# Mutating a nanobody against a YdhG-like protein

The target is a bacterial YdhG-like domain-containing protein.

Target sequence: MTSRKAKPKTIDEYLAGVKADYREALEKLRQTIRAVVPNAEECISYGIPAFRLNGRLLVGFGAWADHCSFYPMSSTTLRKFQRDMKNFQTSKGTLRFSPDKPLPARFVKKLVQARIAENRG

Starting nanobody, numbered sequentially like the target: EVQLVESGGGLVQPGGSLTLSCAASGFTDSINLMAWYRQAPGKKRELVAFILPLGDKNYMDSVKGRFTISRDNAKNSVYLQMNSLRAEDTAVYYCAAHIFETDSSSWGQGTLVTVSS

Modelled complex:
Amino acid sequence: MTSRKAKPKTIDEYLAGVKADYREALEKLRQTIRAVVPNAEECISYGIPAFRLNGRLLVGFGAWADHCSFYPMSSTTLRKFQRDMKNFQTSKGTLRFSPDKPLPARFVKKLVQARIAENRG
Amino acid sequence: EVQLVESGGGLVQPGGSLTLSCAASGFTDSINLMAWYRQAPGKKRELVAFILPLGDKNYMDSVKGRFTISRDNAKNSVYLQMNSLRAEDTAVYYCAAHIFETDSSSWGQGTLVTVSS
């Protein structure tokens, strides 16, 4: 039987199923995002933790077998910060990081702020 | 606009293999997630597997270990290698592309996979 437990419907439920060091790193990322945009709605989109602002997807993140990912969800946003991204594996609105080498909070804040501006206009 | 064309469906015996292909065209630079869904007669469409641009992927439980999703970003294509096929895998398989920025999806017209003795 392949689907006996429920798919996570909230970020809390998602993180409960994640390894402890990954959970700690992603919780820090989550709180950094919330500090920039406290009125964003947390959600699960395609099984991936995400934030919506005014009904539109803003950013997201996820835990995988051997890494974490941050999703600014915009290739335009990533192109704006290409020089800052030199040390990260990136493609099409995705950044990878290890839980023991998290993205700097200041960098996350810049990305979230750029995404807020892009969603407005 | 994104257009998706699936291919590779057909009739196969239980235990057999098929490779599904899906090519995206049009406005493809913003595609984040590519996925395969399936719909068996009389059932709701269900997500089979998805893949993100750097290869992050996930599968429904019943296909883990049997199906492999992959993508070629240069060709804007996604593939589903289906091995050890079972009768319950019979369905129309749909390719999907999702753009997170606009929360929009594009769908192919589907390719039929029939697993029968």

Every effect on binding described here, like every structure, comes from computation rather than experiment.

1. Does S to D at position 105 make a better binder than the starting nanobody? No, the two are predicted to be on par. In the binder's CDR3 loop, serine only grazes target Y46, whereas aspartate hydrogen-bonds to it. The new bond brings no clear advantage, and the starting design remains the incumbent.

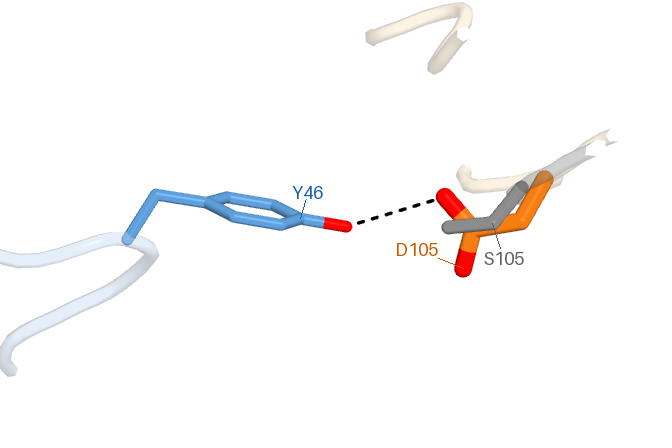
S to D at position 105 beside target Y46, with the old side chain gray, the new one orange and the target blue. In every panel, a dashed line is a polar contact in that particular model; only those that persist from model to model count as bonds in the text.

2. Does combining D to Y at position 29, I to R at 31, P to M at 53 and F to W at 100 help, hurt or do nothing? It hurts predicted binding badly and is dropped. In the incumbent, the first three positions all touch target K92, and F100 rests on target M73. Arginine near that lysine might be repelled, but the mutant cannot be placed reliably, so no single mutation can be blamed.

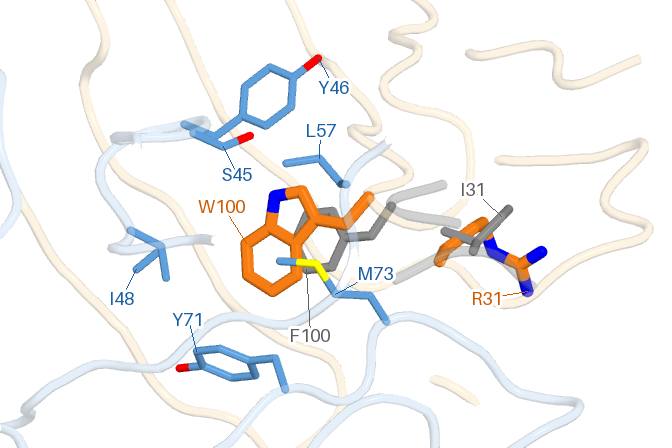
F to W at position 100 and I to R at 31, with target Y46, Y71 and M73.

3. Does affinity improve with L to G at position 52, P to S at 53, K to I at 57 and F to W at 100? No, predicted affinity drops steeply, and the incumbent stays. Binder L52 normally lies against target W64 and Y71. Glycine would remove that hydrophobic contact and, with proline also gone, might loosen CDR2, though there is no dependable structure to confirm this.

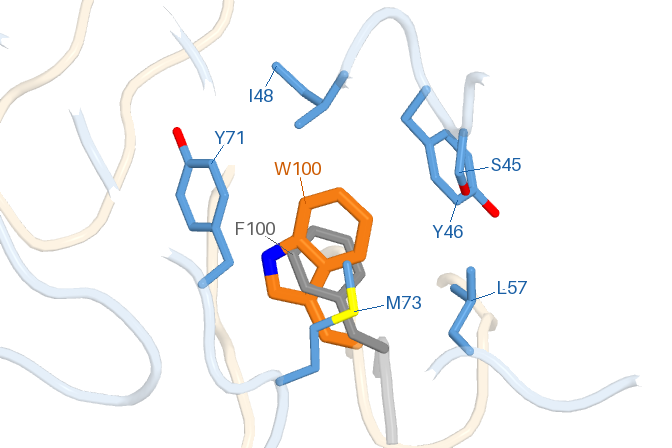
F to W at position 100, with target L57, Y71 and M73.

4. Should we expect weaker binding from L to H at position 54, K to F at 57, F to A at 100 and S to I at 105? Yes, far weaker binding is expected, so none is kept. The set replaces both the leucine lying across target S91, T94 and R96 and the ring against target M73. Either loss could matter, but the mutant's placement is too uncertain to tell.

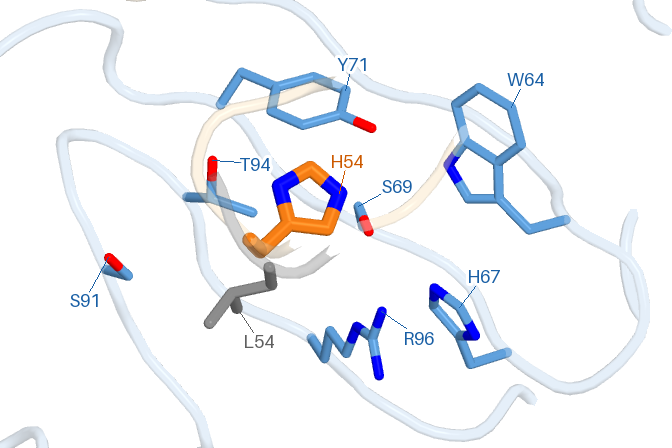
L to H at position 54, with the variant laid onto the earlier pose near target S91, T94 and R96.

5. Is the version with L to S at position 54 a better binder than the incumbent? Yes, it is predicted to be better, and it takes over. Serine gives up leucine's packing against target Q89, T90, T94 and R96, but keeps the S91 contact and the backbone hydrogen bond to R96. The nanobody shifts: its E101 reaches target S74 and S75, and its R71 moves away from the like-charged target K92. The smaller side chain may allow a better overall fit.

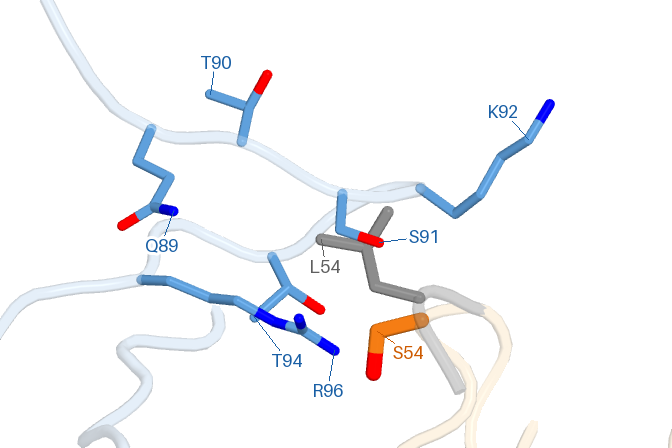
L to S at position 54, with target Q89, T90, S91, T94 and R96.

6. Is S to E at position 105 helpful, harmful or neutral? It is very harmful to predicted binding and is discarded. Serine now hydrogen-bonds to target Y46, and so does glutamate, but the binder moves and its D56 loses hydrogen bonds to target S69 and Y71. Since aspartate was tolerated earlier, length is a likelier problem than charge.

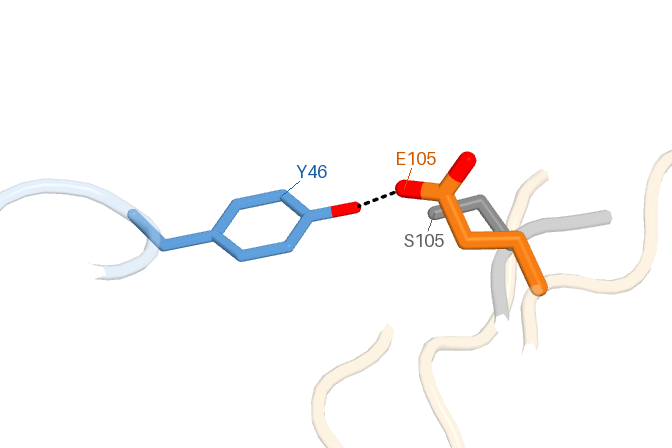
S to E at position 105 beside target Y46.

7. Does D to Y at position 103 raise affinity? No, computed affinity falls sharply, and the incumbent stands. Aspartate forms a salt bridge with target R52 and leans on target L57. The mutant finds no trustworthy binding position, plausibly because a bulky, neutral ring cannot replace that charge pair.

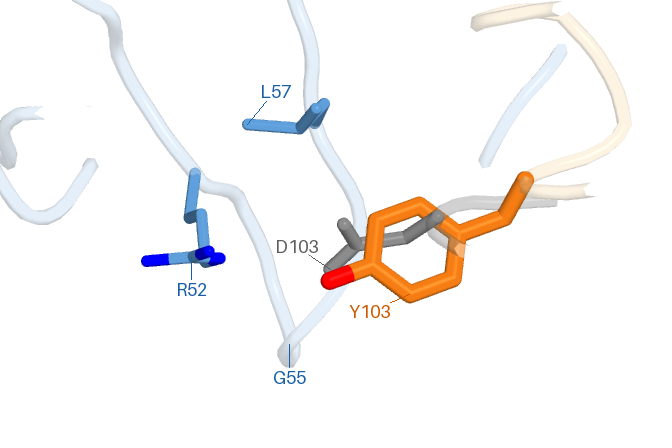
D to Y at position 103, with target R52, G55 and L57.

8. Would P to S at position 53, S to E at 54, F to W at 100 and S to D at 105 weaken binding? No, better binding is predicted, and all four enter the incumbent. Binder S53 eases off target K92, while E54 adds a hydrogen bond to target T94. The larger ring of W100 spans target Y71 as well as M73, and D105 adds packing to its hydrogen bond with target Y46. The gain belongs to the whole set, although S53 and W100 have both appeared in poor combinations.

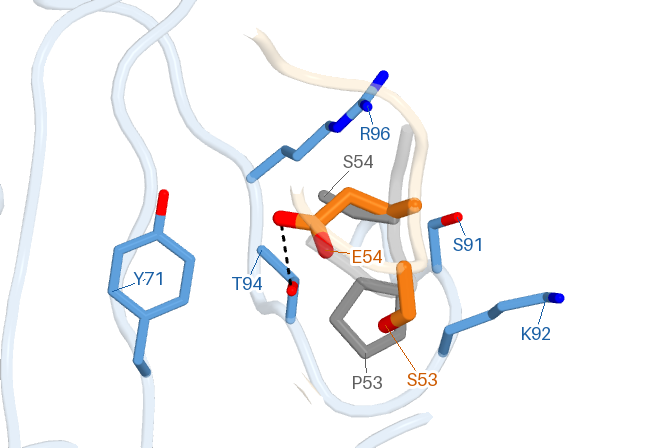
S to E at position 54 and P to S at 53, with target S91, K92 and T94.

9. Does D to V at position 103 give a better binder? No, it is predicted to be far poorer, so aspartate stays. Valine might suit target L57, but it cannot pair with target R52, and no reliable complex emerges. With both a small and a large neutral replacement faring badly, the charge probably matters.

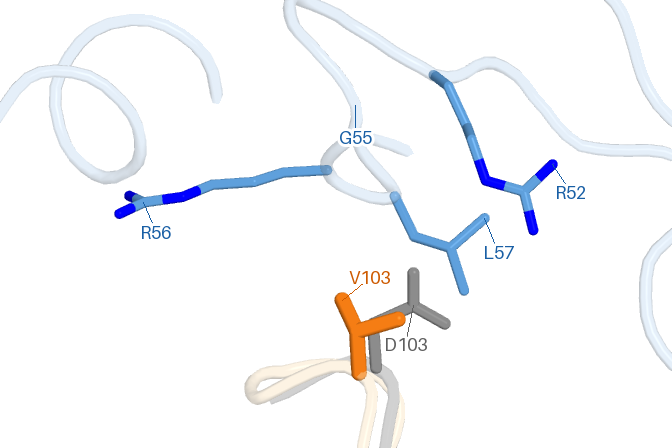
D to V at position 103, with target R52 and L57.

10. How does N to E at position 32 rate against the incumbent? It hurts modelled binding and is not kept. This CDR1 asparagine has no consistent partner, and glutamate merely brushes target K92 and G93, forming no salt bridge. Elsewhere, binder L52 loses target W64 while other contacts form, so the cause is unclear.

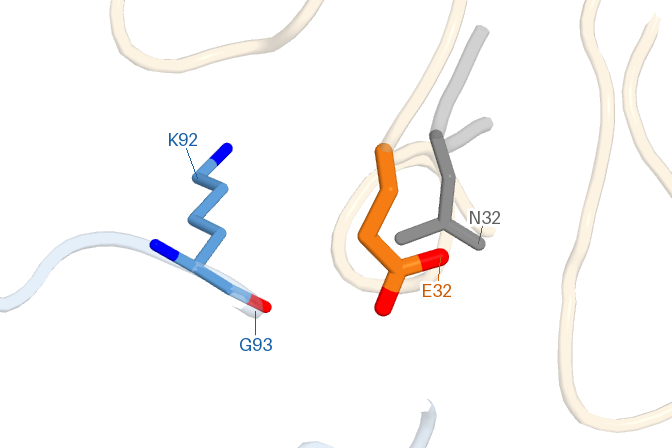
N to E at position 32, with target K92 and G93.

11. Does E to D at position 101 improve affinity? Yes, predicted affinity improves, making this the incumbent. Glutamate touches target S74 and hydrogen-bonds to S75, but sits near the negative target E118. Aspartate bonds to both the side chain and backbone of S75, and binder W100 gains target L57. The shorter acid seems to fit S75 better while avoiding repulsion.

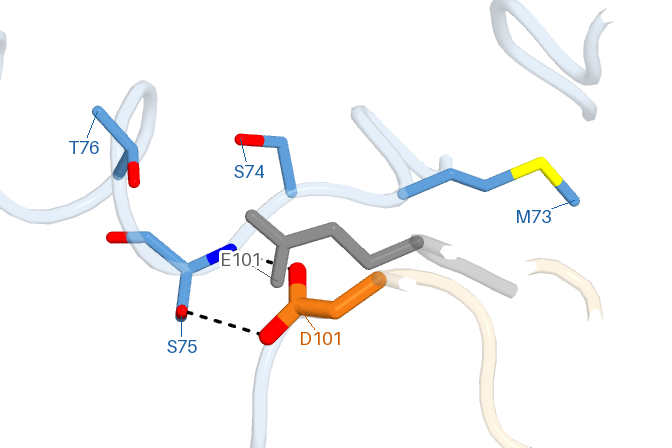
E to D at position 101, with target S74 and S75.

12. Would one anticipate weaker binding with D to Y at position 56? Yes, much weaker binding is predicted, and the mutation is rejected. Aspartate touches target W64, hydrogen-bonds to H67 and forms a salt bridge with R96. Tyrosine lies against target G47 and W64 in a shifted complex, and that packing apparently cannot repay the lost polar bonds.

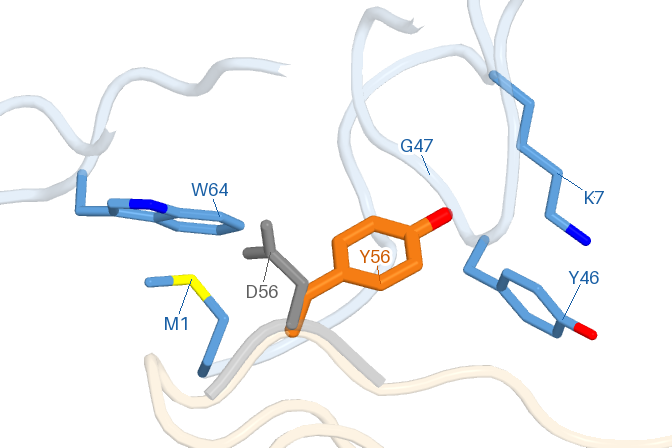
D to Y at position 56, with the old binder laid onto the new pose near target G47 and W64.

13. Is the nanobody a better binder with D to S at position 101? No, it is predicted to be much poorer, and aspartate is retained. Serine only skims target R56 and M73, and the hydrogen bonds to target S75 vanish. Both acids reach S75, which suggests that a short hydroxyl cannot stand in for a carboxylate here.

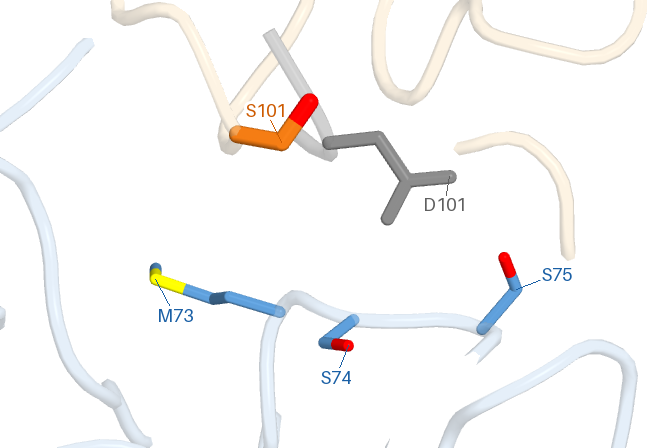
D to S at position 101, with target M73, S74 and S75.

14. Do F to I at position 50, L to M at 52, A to V at 97 and D to E at 103 together help or hurt? They hurt predicted binding greatly, so the incumbent holds. Binder E103 preserves the salt bridge with target R52, and position 97 still hardly meets target Y46. However, positions 50 and 52 both lose target I48, and 50 also loses G47. Thinner hydrophobic packing is a plausible cause, though no mutation is tested alone.

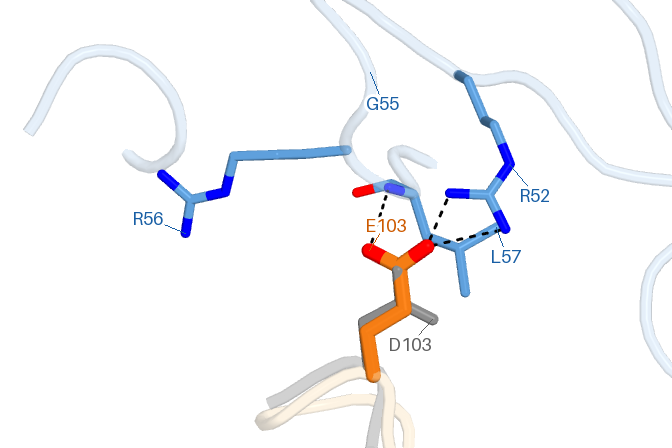
D to E at position 103, with target R52 and L57.

15. Is affinity higher with E to Y at position 54? No, computed affinity is far lower, and glutamate stays. Tyrosine trades the hydrogen bond to target T94 for one to R96 and packs more widely, but binder A35 and F50 lose target Y46 and G47, respectively. As with leucine, a bulky side chain may gain local contact at the expense of the overall fit.

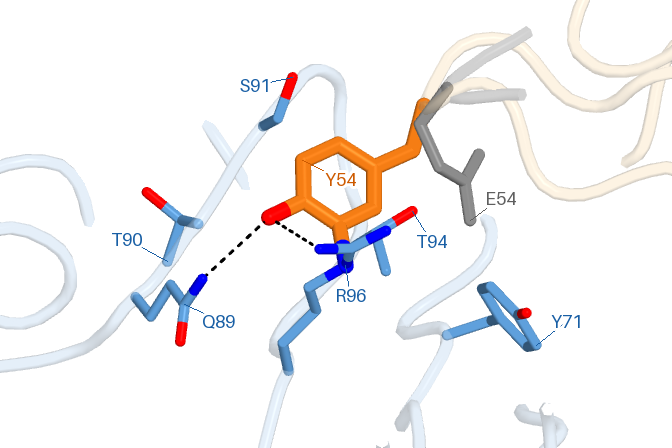
E to Y at position 54, with target S91, T94 and R96.

16. Should W to M at position 100 be expected to weaken binding? Yes, the predicted loss is large, and tryptophan is kept. Methionine holds on to target M73 and picks up S74, but lets go of L57 and Y71. A slim, flexible chain probably cannot cover this patch as an aromatic ring does.

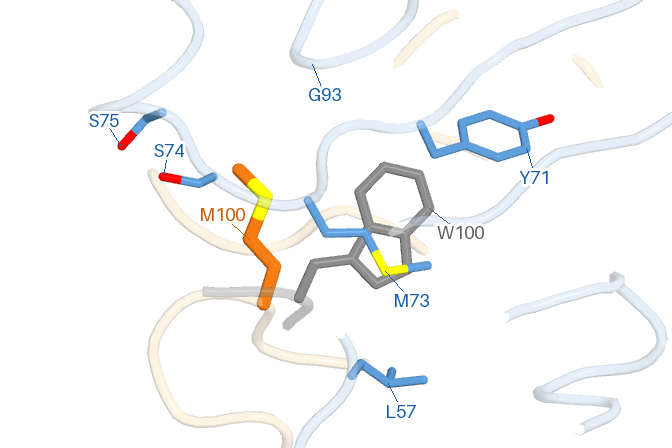
W to M at position 100, with target L57, Y71, M73 and S74.

The best overall is design 11, predicted to bind far better than the start, with a confidently modelled interface. It carries P to S at position 53, L to E at 54, F to W at 100, E to D at 101 and S to D at 105.

Final sequence: EVQLVESGGGLVQPGGSLTLSCAASGFTDSINLMAWYRQAPGKKRELVAFILSEGDKNYMDSVKGRFTISRDNAKNSVYLQMNSLRAEDTAVYYCAAHIWDTDSDSWGQGTLVTVSS

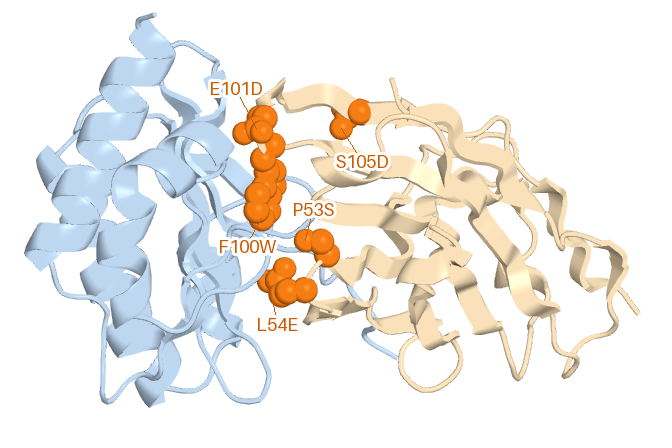
The final complex, with the target pale blue, the binder pale orange and the side chains that differ from the start as orange spheres.

Against this target, the predictions favor acidic side chains with specific partners: binder D56 with target H67 and R96, D103 with target R52, and the short D101 with target S75. They also favor broad hydrophobic contact, with binder W100 across target L57, Y71 and M73, and probably F50 and L52 over target I48 and W64. Binder L33, A35, Y37, L47, H98 and D105 surround target Y46. Serine or glutamate suits binder position 54, and serine or aspartate suits 105. In the binder, the predictions argue against removing the acids at 56, 101 or 103, and against leucine or tyrosine at 54, methionine at 100, and glutamate at 32 or 105.